# Reviewing a minibinder against small ribosomal subunit protein uS10

The starting design was an 88-residue helical minibinder that lay across the strands and an adjoining loop of small ribosomal subunit protein uS10.

Target sequence: MATLQQQKIRIRLKAFDRRLLDTSCDRIVETANRTNATAIGPIPLPTRRRIYCVLRSPHVDKDSREHFETRTHRRIIDIYQPSSKTIDALMKLDLPAGVDIEVKL

Starting binder: GEVSPAALERLEIYVDTIIEEGLEDSKEDLAKLAESGAYRRLFETAEGVDPEAARERREWLEKNMDEDELEVFMELFLEKYREWLAAQ

Predicted structure:
Amino acid sequence: MATLQQQKIRIRLKAFDRRLLDTSCDRIVETANRTNATAIGPIPLPTRRRIYCVLRSPHVDKDSREHFETRTHRRIIDIYQPSSKTIDALMKLDLPAGVDIEVKL
Amino acid sequence: GEVSPAALERLEIYVDTIIEEGLEDSKEDLAKLAESGAYRRLFETAEGVDPEAARERREWLEKNMDEDELEVFMELFLEKYREWLAAQ
């Protein structure tokens, strides 16, 4: 029966630091709950792994190459029935550097 | 096991979200894992593939669903993933 239950905000979060990401997600969920909206999540998406190779210096031979791995952790939070208060609070929320947020209405 | 209608709706949201958002960014890797059945093992115990990712998923699963709900979640995921593949 949820045909006119309508408003949903989807928040996509990405970060290299898992702890920063999880802390940011907790703050978003707390903000939604405090403003009487319903938060679903955080839902962990598969971690995106990238492997790349970097030469240390042009003066060093190719055998000195190093391999680096980055992991981008991802979460989705859906917020149902957000009020204008919810949206205002989310817009004012200070999140640490290193957490990338995308809001989809 | 059997789950309540409310739990089923929640599990469907989880599955739909992972397929919609997870496949968008890591489409080839996820499709390969799901097609091989390895993705199901990653949700259960895929320690040999990527232990940190497997641990993260196991912790989330244990926090958010009981054993009956987990079985339904895994079946829903495979079913909806196959539907997604067929629609490509």

On binder helix 1, Tyr14, Thr17 and Ile18 gathered around target Ile43, while Glu20 paired with target Arg10 and Glu21 with Arg10 and Arg12. Helix 4 laid Trp60 against target Ile43 and Pro44 and offered glutamates to target Arg18, Arg71 and Arg75. The binder's loop residues Asp25 and Asp50 added further salt bridges.

All structures and mutation effects described here were computed, and none was measured experimentally.

## Trial 1: D50E/E56G

D50E/E56G ranked lower than the starting design, which remained the parent sequence. Binder Asp50 had formed salt bridges with target Arg49 and Arg71, and binder Glu56 with target Arg75; the variant could not be placed reliably. Glycine removes a charge and may loosen helix 4, while the longer glutamate may fit the loop poorly.

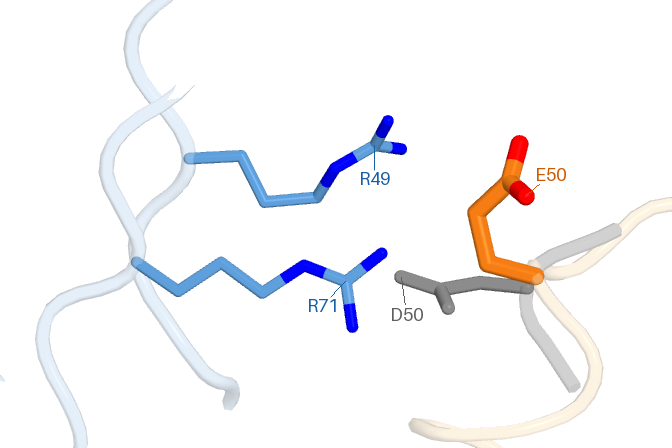
D50E overlaid on the earlier pose, with the old side chain gray, the new one orange and target Arg49 and Arg71 blue. These views use one predicted model apiece and draw its polar contacts as dashes; some don't hold up in repeat predictions, and the text doesn't count them.

## Trial 2: F43L/L61I

F43L/L61I came out ahead in the prediction and became the parent sequence. Neither binder position, in helices 3 and 4 respectively, held a consistent target contact before or after. Elsewhere, binder Tyr14 reached target Ile40, and binder Glu21 gained a backbone hydrogen bond with target Arg74. These hydrophobic swaps may have adjusted how the helices sat together.

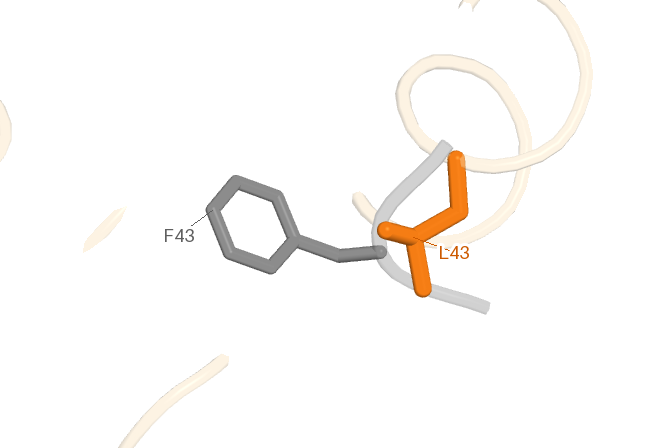
F43L, with no target residue near enough to show.

## Trial 3: I18L/D25E/E52Q/R57E

I18L/D25E/E52Q/R57E was predicted to impair binding greatly and was dropped. In the parent sequence, Ile18 lay against target Ile43, Asp25 grazed target Arg48 and Arg50, and Glu52 paired with target Arg18. Binder Arg57 rested on target Pro44 and hydrogen-bonded to its backbone. The variant had no dependable pose, perhaps because of the lost acid or the charge reversal.

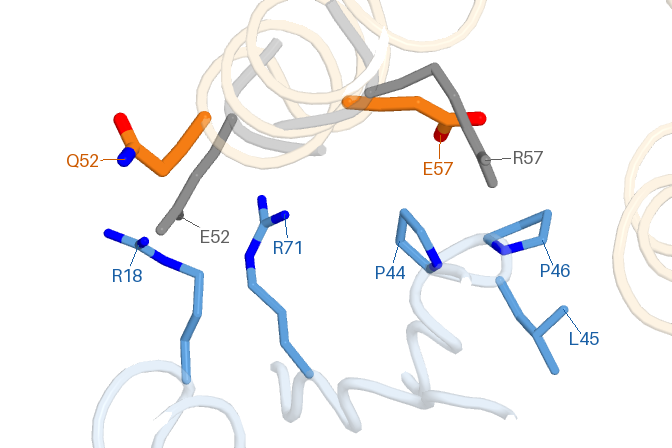
R57E and E52Q overlaid on the earlier pose, near target Arg18, Pro44 and Arg71.

## Trial 4: I18V/D50R/E52P/E56D

I18V/D50R/E52P/E56D ranked far lower and was discarded. Binder Asp50, Glu52 and Glu56 had paired with target Arg71, Arg18 and Arg75 respectively, and the variant's placement was uncertain. Several causes were plausible: arginine faced a like charge, proline could distort helix 4, aspartate had less reach, and valine offered target Ile43 less surface.

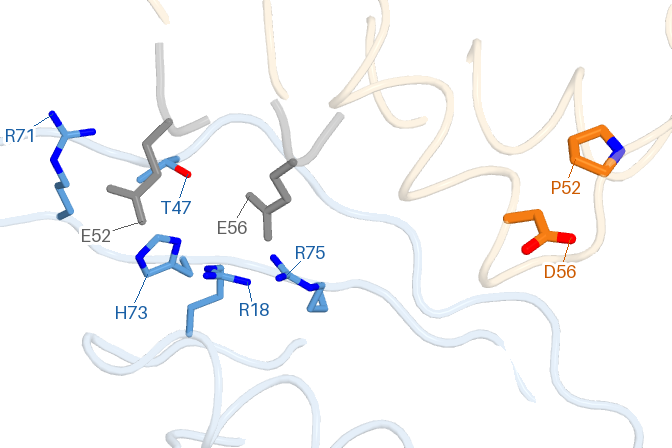
E56D and E52P overlaid on the earlier pose, beside target Arg18, His73 and Arg75.

## Trial 5: S26A/A38K/T45A

By the model, S26A/A38K/T45A was far less likely to bind, so the parent sequence stayed. Binder Ser26 in helix 2 and the loop residues Ala38 and Thr45 had made no lasting contact with the target, yet the variant found no convincing position. The contacts did not explain this result.

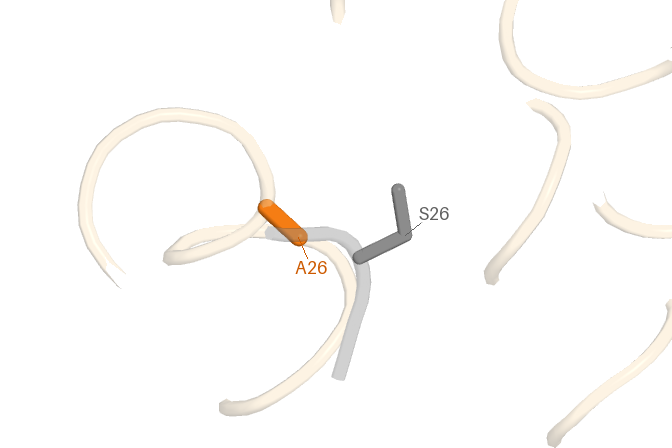
S26A, with no target residue within drawing range.

## Trial 6: L23A/L30F/R41A

L23A/L30F/R41A ranked about level with the parent sequence and was not kept. In binder helix 2, Phe30 reached target Pro46, where leucine had made no stable contact; binder positions 23 and 41 stayed out of the interface. Aromatic rings suit proline, but any benefit may have been offset: binder Glu21 lost its backbone hydrogen bond with target Arg74, and binder Arg55 approached the like-charged target Arg18.

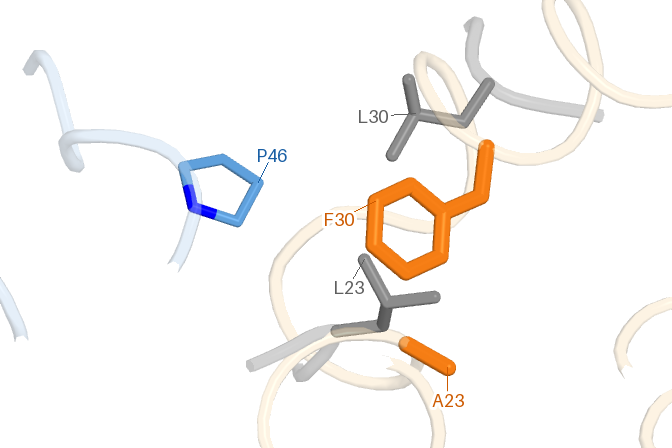
L30F and L23A near target Pro46, with the old binder overlaid on the new pose.

## Trial 7: S26A/W60F

S26A/W60F came out far behind in the prediction and was set aside. Binder Trp60 had covered target Ile43 and Pro44 and hydrogen-bonded to the backbone of Pro42, a bond that a phenyl ring cannot donate. The variant lacked a reliable pose, but so had the previous one carrying S26A, so the loss could not be pinned on W60F.

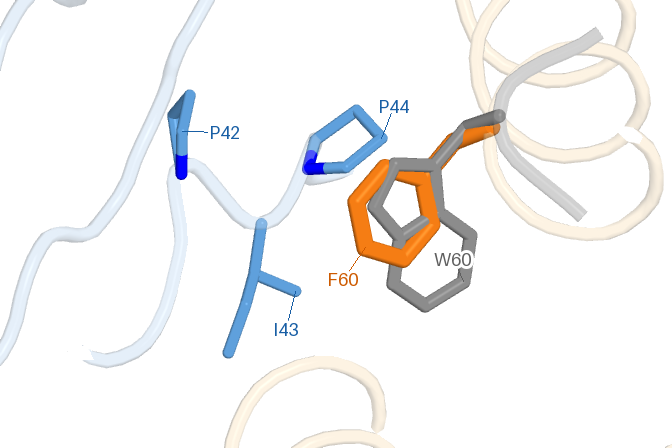
W60F overlaid on the earlier pose, against target Pro42, Ile43 and Pro44.

## Trial 8: P5E/T17I/A53V

P5E/T17I/A53V ranked lower and was not adopted. Binder Ile17 kept threonine's packing against target Ile43 and Ile76, but lost the hydrogen bond to Arg10 and pressed against Asp78. That partly charged site probably suited a hydroxyl better, although T17I was not tested alone. Binder position 5 stayed uninvolved, and position 53 still only brushed target Thr47.

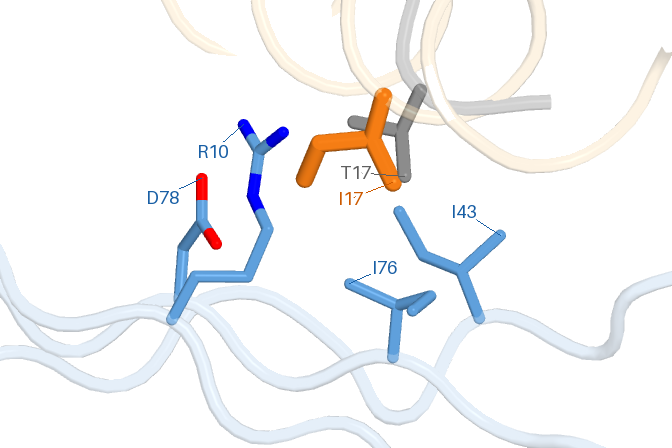
T17I among target Arg10, Ile43, Ile76 and Asp78.

## Trial 9: L30F/V49E/R58K/W60F

L30F/V49E/R58K/W60F was predicted to improve binding and became the parent sequence. Binder Phe30 and Ser26 now met target Pro46, and binder Phe60 still covered target Ile43 and Pro44 without the hydrogen bond to Pro42. Binder position 49 lost its backbone hydrogen bond with target Arg49, while position 58 remained outside the interface.

Binder Glu21 and Glu52 also gained packing against target Arg10 and His73 respectively. Broader packing may have outweighed the lost hydrogen bonds, though no single mutation could be credited.

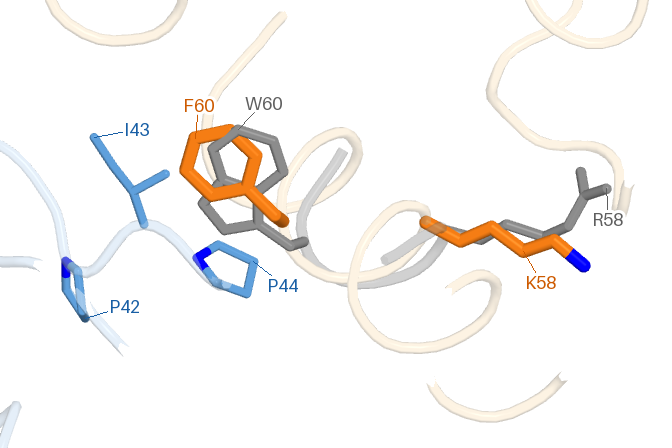
W60F and R58K, with target Pro42, Ile43 and Pro44.

## Trial 10: D29M/D50N

With D29M/D50N, the design ranked far lower, and neither mutation was kept. Binder Asp29 had only skimmed target Pro46, whereas binder Asp50 had formed a salt bridge with target Arg71. No trustworthy pose emerged. Asparagine keeps aspartate's size without its charge, which pointed to the lost pairing, though methionine may have contributed.

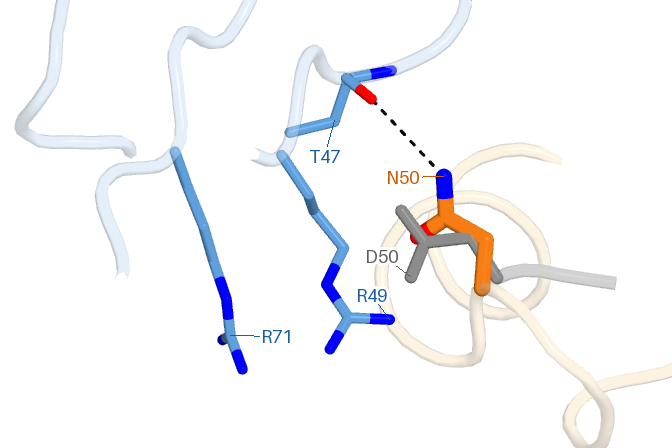
D50N beside target Thr47, Arg49 and Arg71.

## Trial 11: L23A/E47P

L23A/E47P was more likely to bind, by the model, and was carried forward. Both positions lay in binder loops and had no persistent target contact in either form, but binder Asp29 now settled against target Pro46. Proline may have stiffened its loop; the contacts gave no direct explanation.

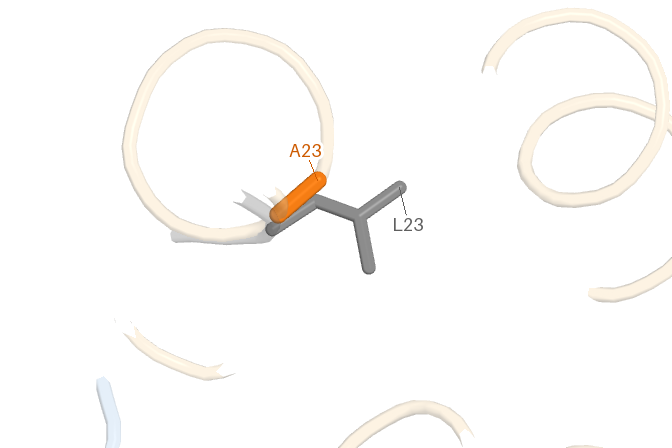
L23A, with no target residue close enough to appear.

## Trial 12: E9Q/F30D

E9Q/F30D fell far behind in the prediction and was rejected. Binder Glu9 had no regular partner on the target, while binder Phe30 had rested on target Pro46. The variant could not be positioned with confidence. Putting a small charged group where a ring had covered proline seemed the likelier cause.

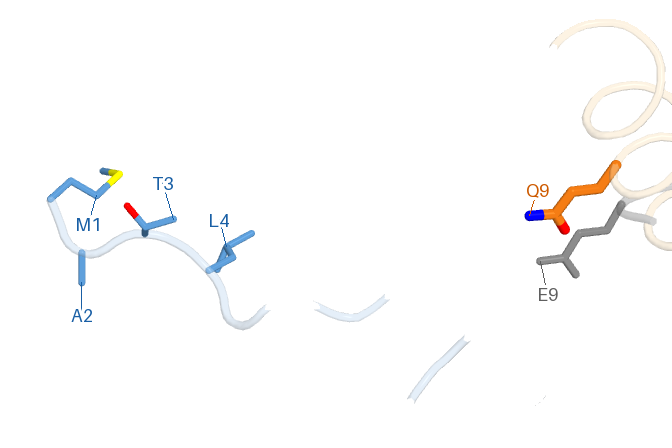
E9Q with target Met1, Ala2, Thr3 and Leu4.

## Trial 13: E52I/E56Y

E52I/E56Y was predicted to impair binding severely, leaving the parent sequence unchanged. Binder Glu52 had paired with target Arg18 and leaned on His73; binder Glu56 had paired with target Arg75 and hydrogen-bonded to Thr47 and His73. Neither replacement could form those salt bridges, which may explain why the pose became uncertain.

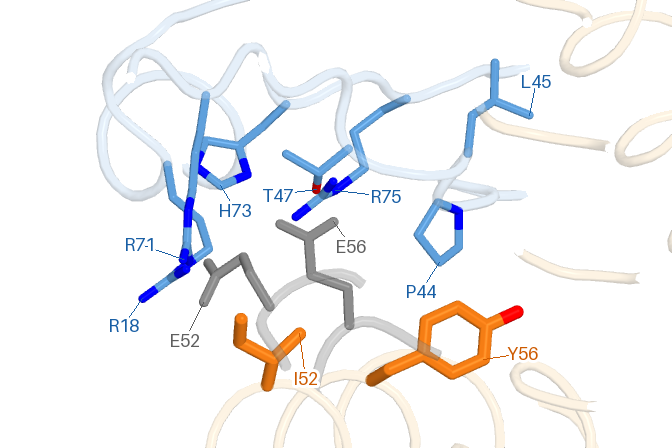
E56Y and E52I near target Arg18, Thr47, His73 and Arg75.

## Trial 14: E9F/E21Q/S26Y/E56F

E9F/E21Q/S26Y/E56F ranked far lower and went no further. Binder Glu21 had bridged target Arg10 and Arg12 while lying against Leu45 and Ile76. Binder Ser26 had touched target Pro46 and hydrogen-bonded to Arg74. No clear pose remained. Crowding by tyrosine may have compounded the loss of charge at binder Glu21 and Glu56, the latter being the partner of target Arg75.

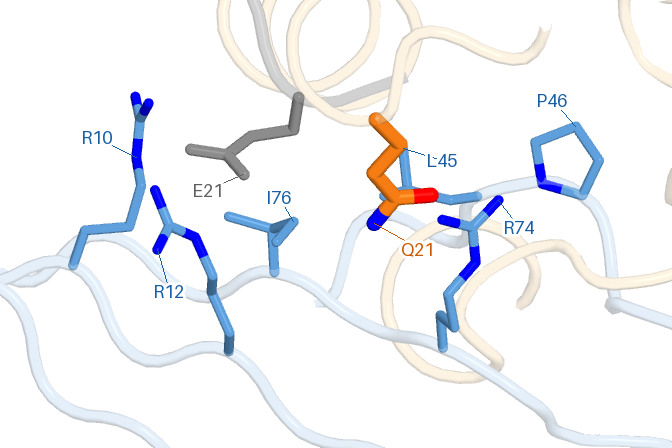
E21Q overlaid on the earlier pose, among target Arg10, Arg12, Leu45 and Ile76.

## Trial 15: D50N/R55Y

The model made D50N/R55Y far less likely to bind, and it was dropped. Replacing binder Arg55 removed a positive charge near target Arg18, but D50N again removed the acid facing target Arg71, and the variant had no secure placement. This repeat strengthened the inference that binder position 50 needed its charge.

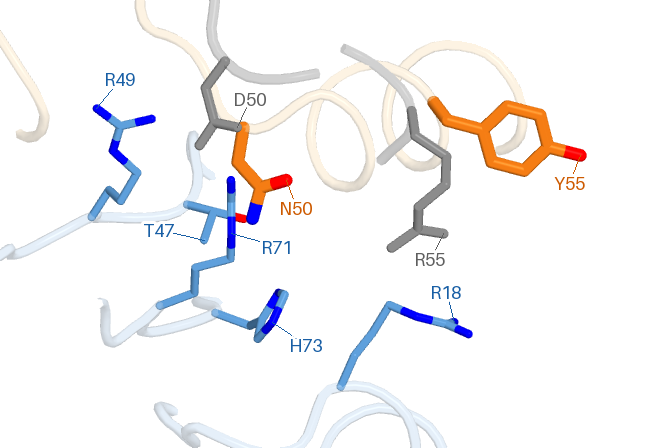
D50N and R55Y overlaid on the earlier pose, near target Arg18, Arg49 and Arg71.

## Trial 16: E9N/Y14L/G22Y/D50Y

E9N/Y14L/G22Y/D50Y came out far behind in the prediction and was discarded. Binder Tyr14 had spanned target Ile40 and Ile43, and binder Gly22 had lightly touched target Leu45. The variant's pose was unresolved. Reduced coverage by leucine and added bulk in place of glycine were possible causes, alongside another loss of the salt bridge to target Arg71.

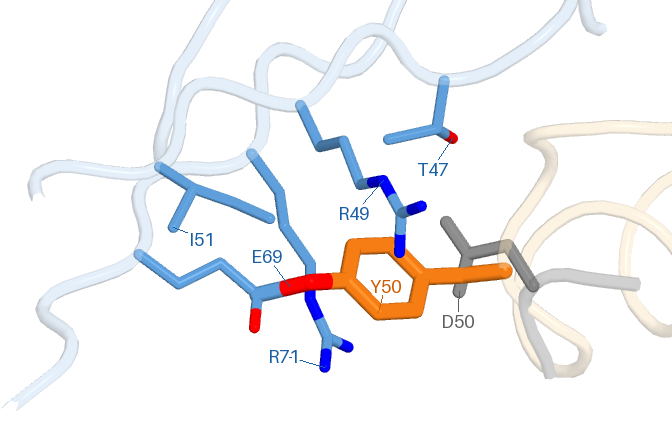
D50Y near target Arg49, Ile51, Glu69 and Arg71.

## Trial 17: I13Y/I18A/D29M/R55V

I13Y/I18A/D29M/R55V ranked far below the parent sequence, which was retained. Binder Ile13 had fitted against target Ile40 and Tyr80, binder Ile18 against target Ile43, and binder Asp29 against target Pro46. No firm pose was found, despite removal of the like charge near target Arg18. Enlarging one isoleucine and shrinking the other may have spoiled the fit of helix 1.

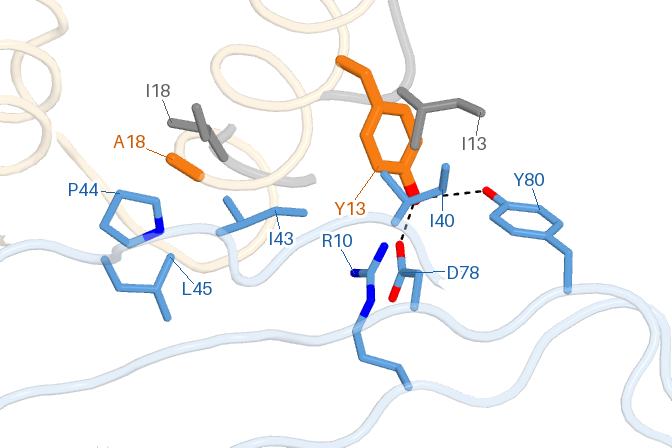
I13Y and I18A facing target Ile40, Ile43 and Tyr80.

## Trial 18: F30L/P47E/K58R/F60W

F30L/P47E/K58R/F60W, a return to the starting residues at these positions, was predicted to impair binding and was not kept. Binder Trp60 regained its hydrogen bond to the backbone of target Pro42, but binder Leu30 scarcely reached target Pro46, and binder Glu21 lost packing against target Arg10. Binder positions 47 and 58 stayed uninvolved. The restored bond apparently did not compensate for the other changes.

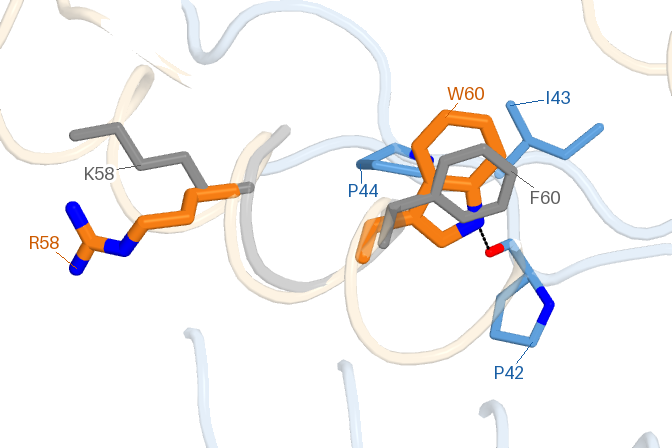
F60W and K58R, with target Pro42, Ile43 and Pro44.

## Trial 19: E12R/Y39K/T45A

E12R/Y39K/T45A ranked higher and became the parent sequence. These binder positions, in helix 1, helix 3 and a loop, had no sustained target contact before or after, so the contacts left the gain unexplained. With T45A and W60F both now accepted, S26A became the main suspect in trials 5 and 7, although the backgrounds differed.

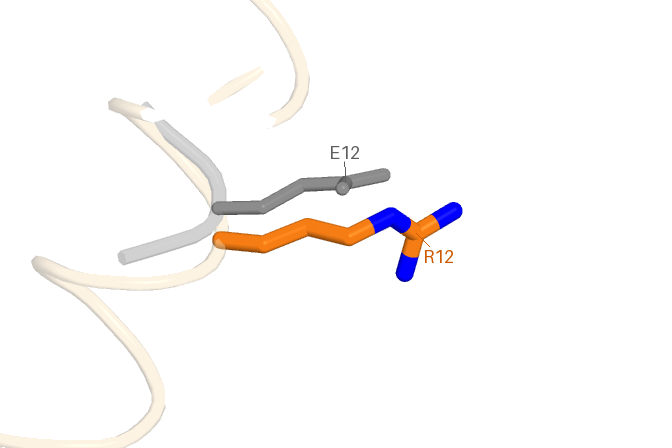
E12R, with no target residue near enough to draw.

## The resulting design

The design from trial 19 was the best overall and ranked far higher than the start, with a confidently predicted interface. It carried E12R/L23A/L30F/Y39K/F43L/T45A/E47P/V49E/R58K/W60F/L61I.

Final binder: GEVSPAALERLRIYVDTIIEEGAEDSKEDFAKLAESGAKRRLLEAAPGEDPEAARERKEFIEKNMDEDELEVFMELFLEKYREWLAAQ

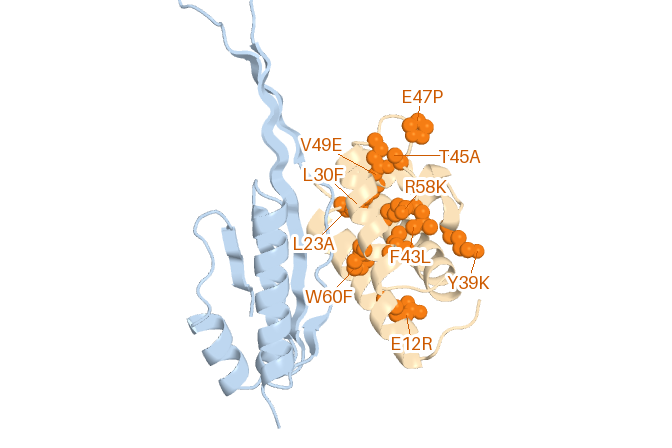
The final complex, with the target pale blue, the binder pale orange and side chains that differ from the start as orange spheres.

## What this target wants from a binder

The predictions favored hydrophobic cover for target Ile40 and the loop from Ile43 to Pro46. Binder Ile13, Tyr14 and Ile18 supplied it from helix 1, with Phe60 over target Ile43 and Pro44 and Phe30 over target Pro46. Tryptophan's hydrogen bond at binder position 60 was dispensable.

Around that patch, they favored acids facing the target's arginines: binder Glu20 and Glu21 at Arg10, Glu21 also at Arg12, Asp25 at Arg48 and Arg74, Asp50 at Arg71, Glu52 at Arg18 and Glu56 at Arg75. Small hydroxyl side chains appeared to suit binder positions 17 and 26. Most retained mutations lay outside the interface, suggesting more room for change in the supporting helices and loops.

Because mutations always came in groups, these preferences remained inferences. The predictions weighed against neutralizing or resizing binder Asp50 and Glu56, removing the acid at Glu21 or Glu52, reshaping the hydrophobic face of helix 1, replacing Ser26, or putting an acid in place of Phe30.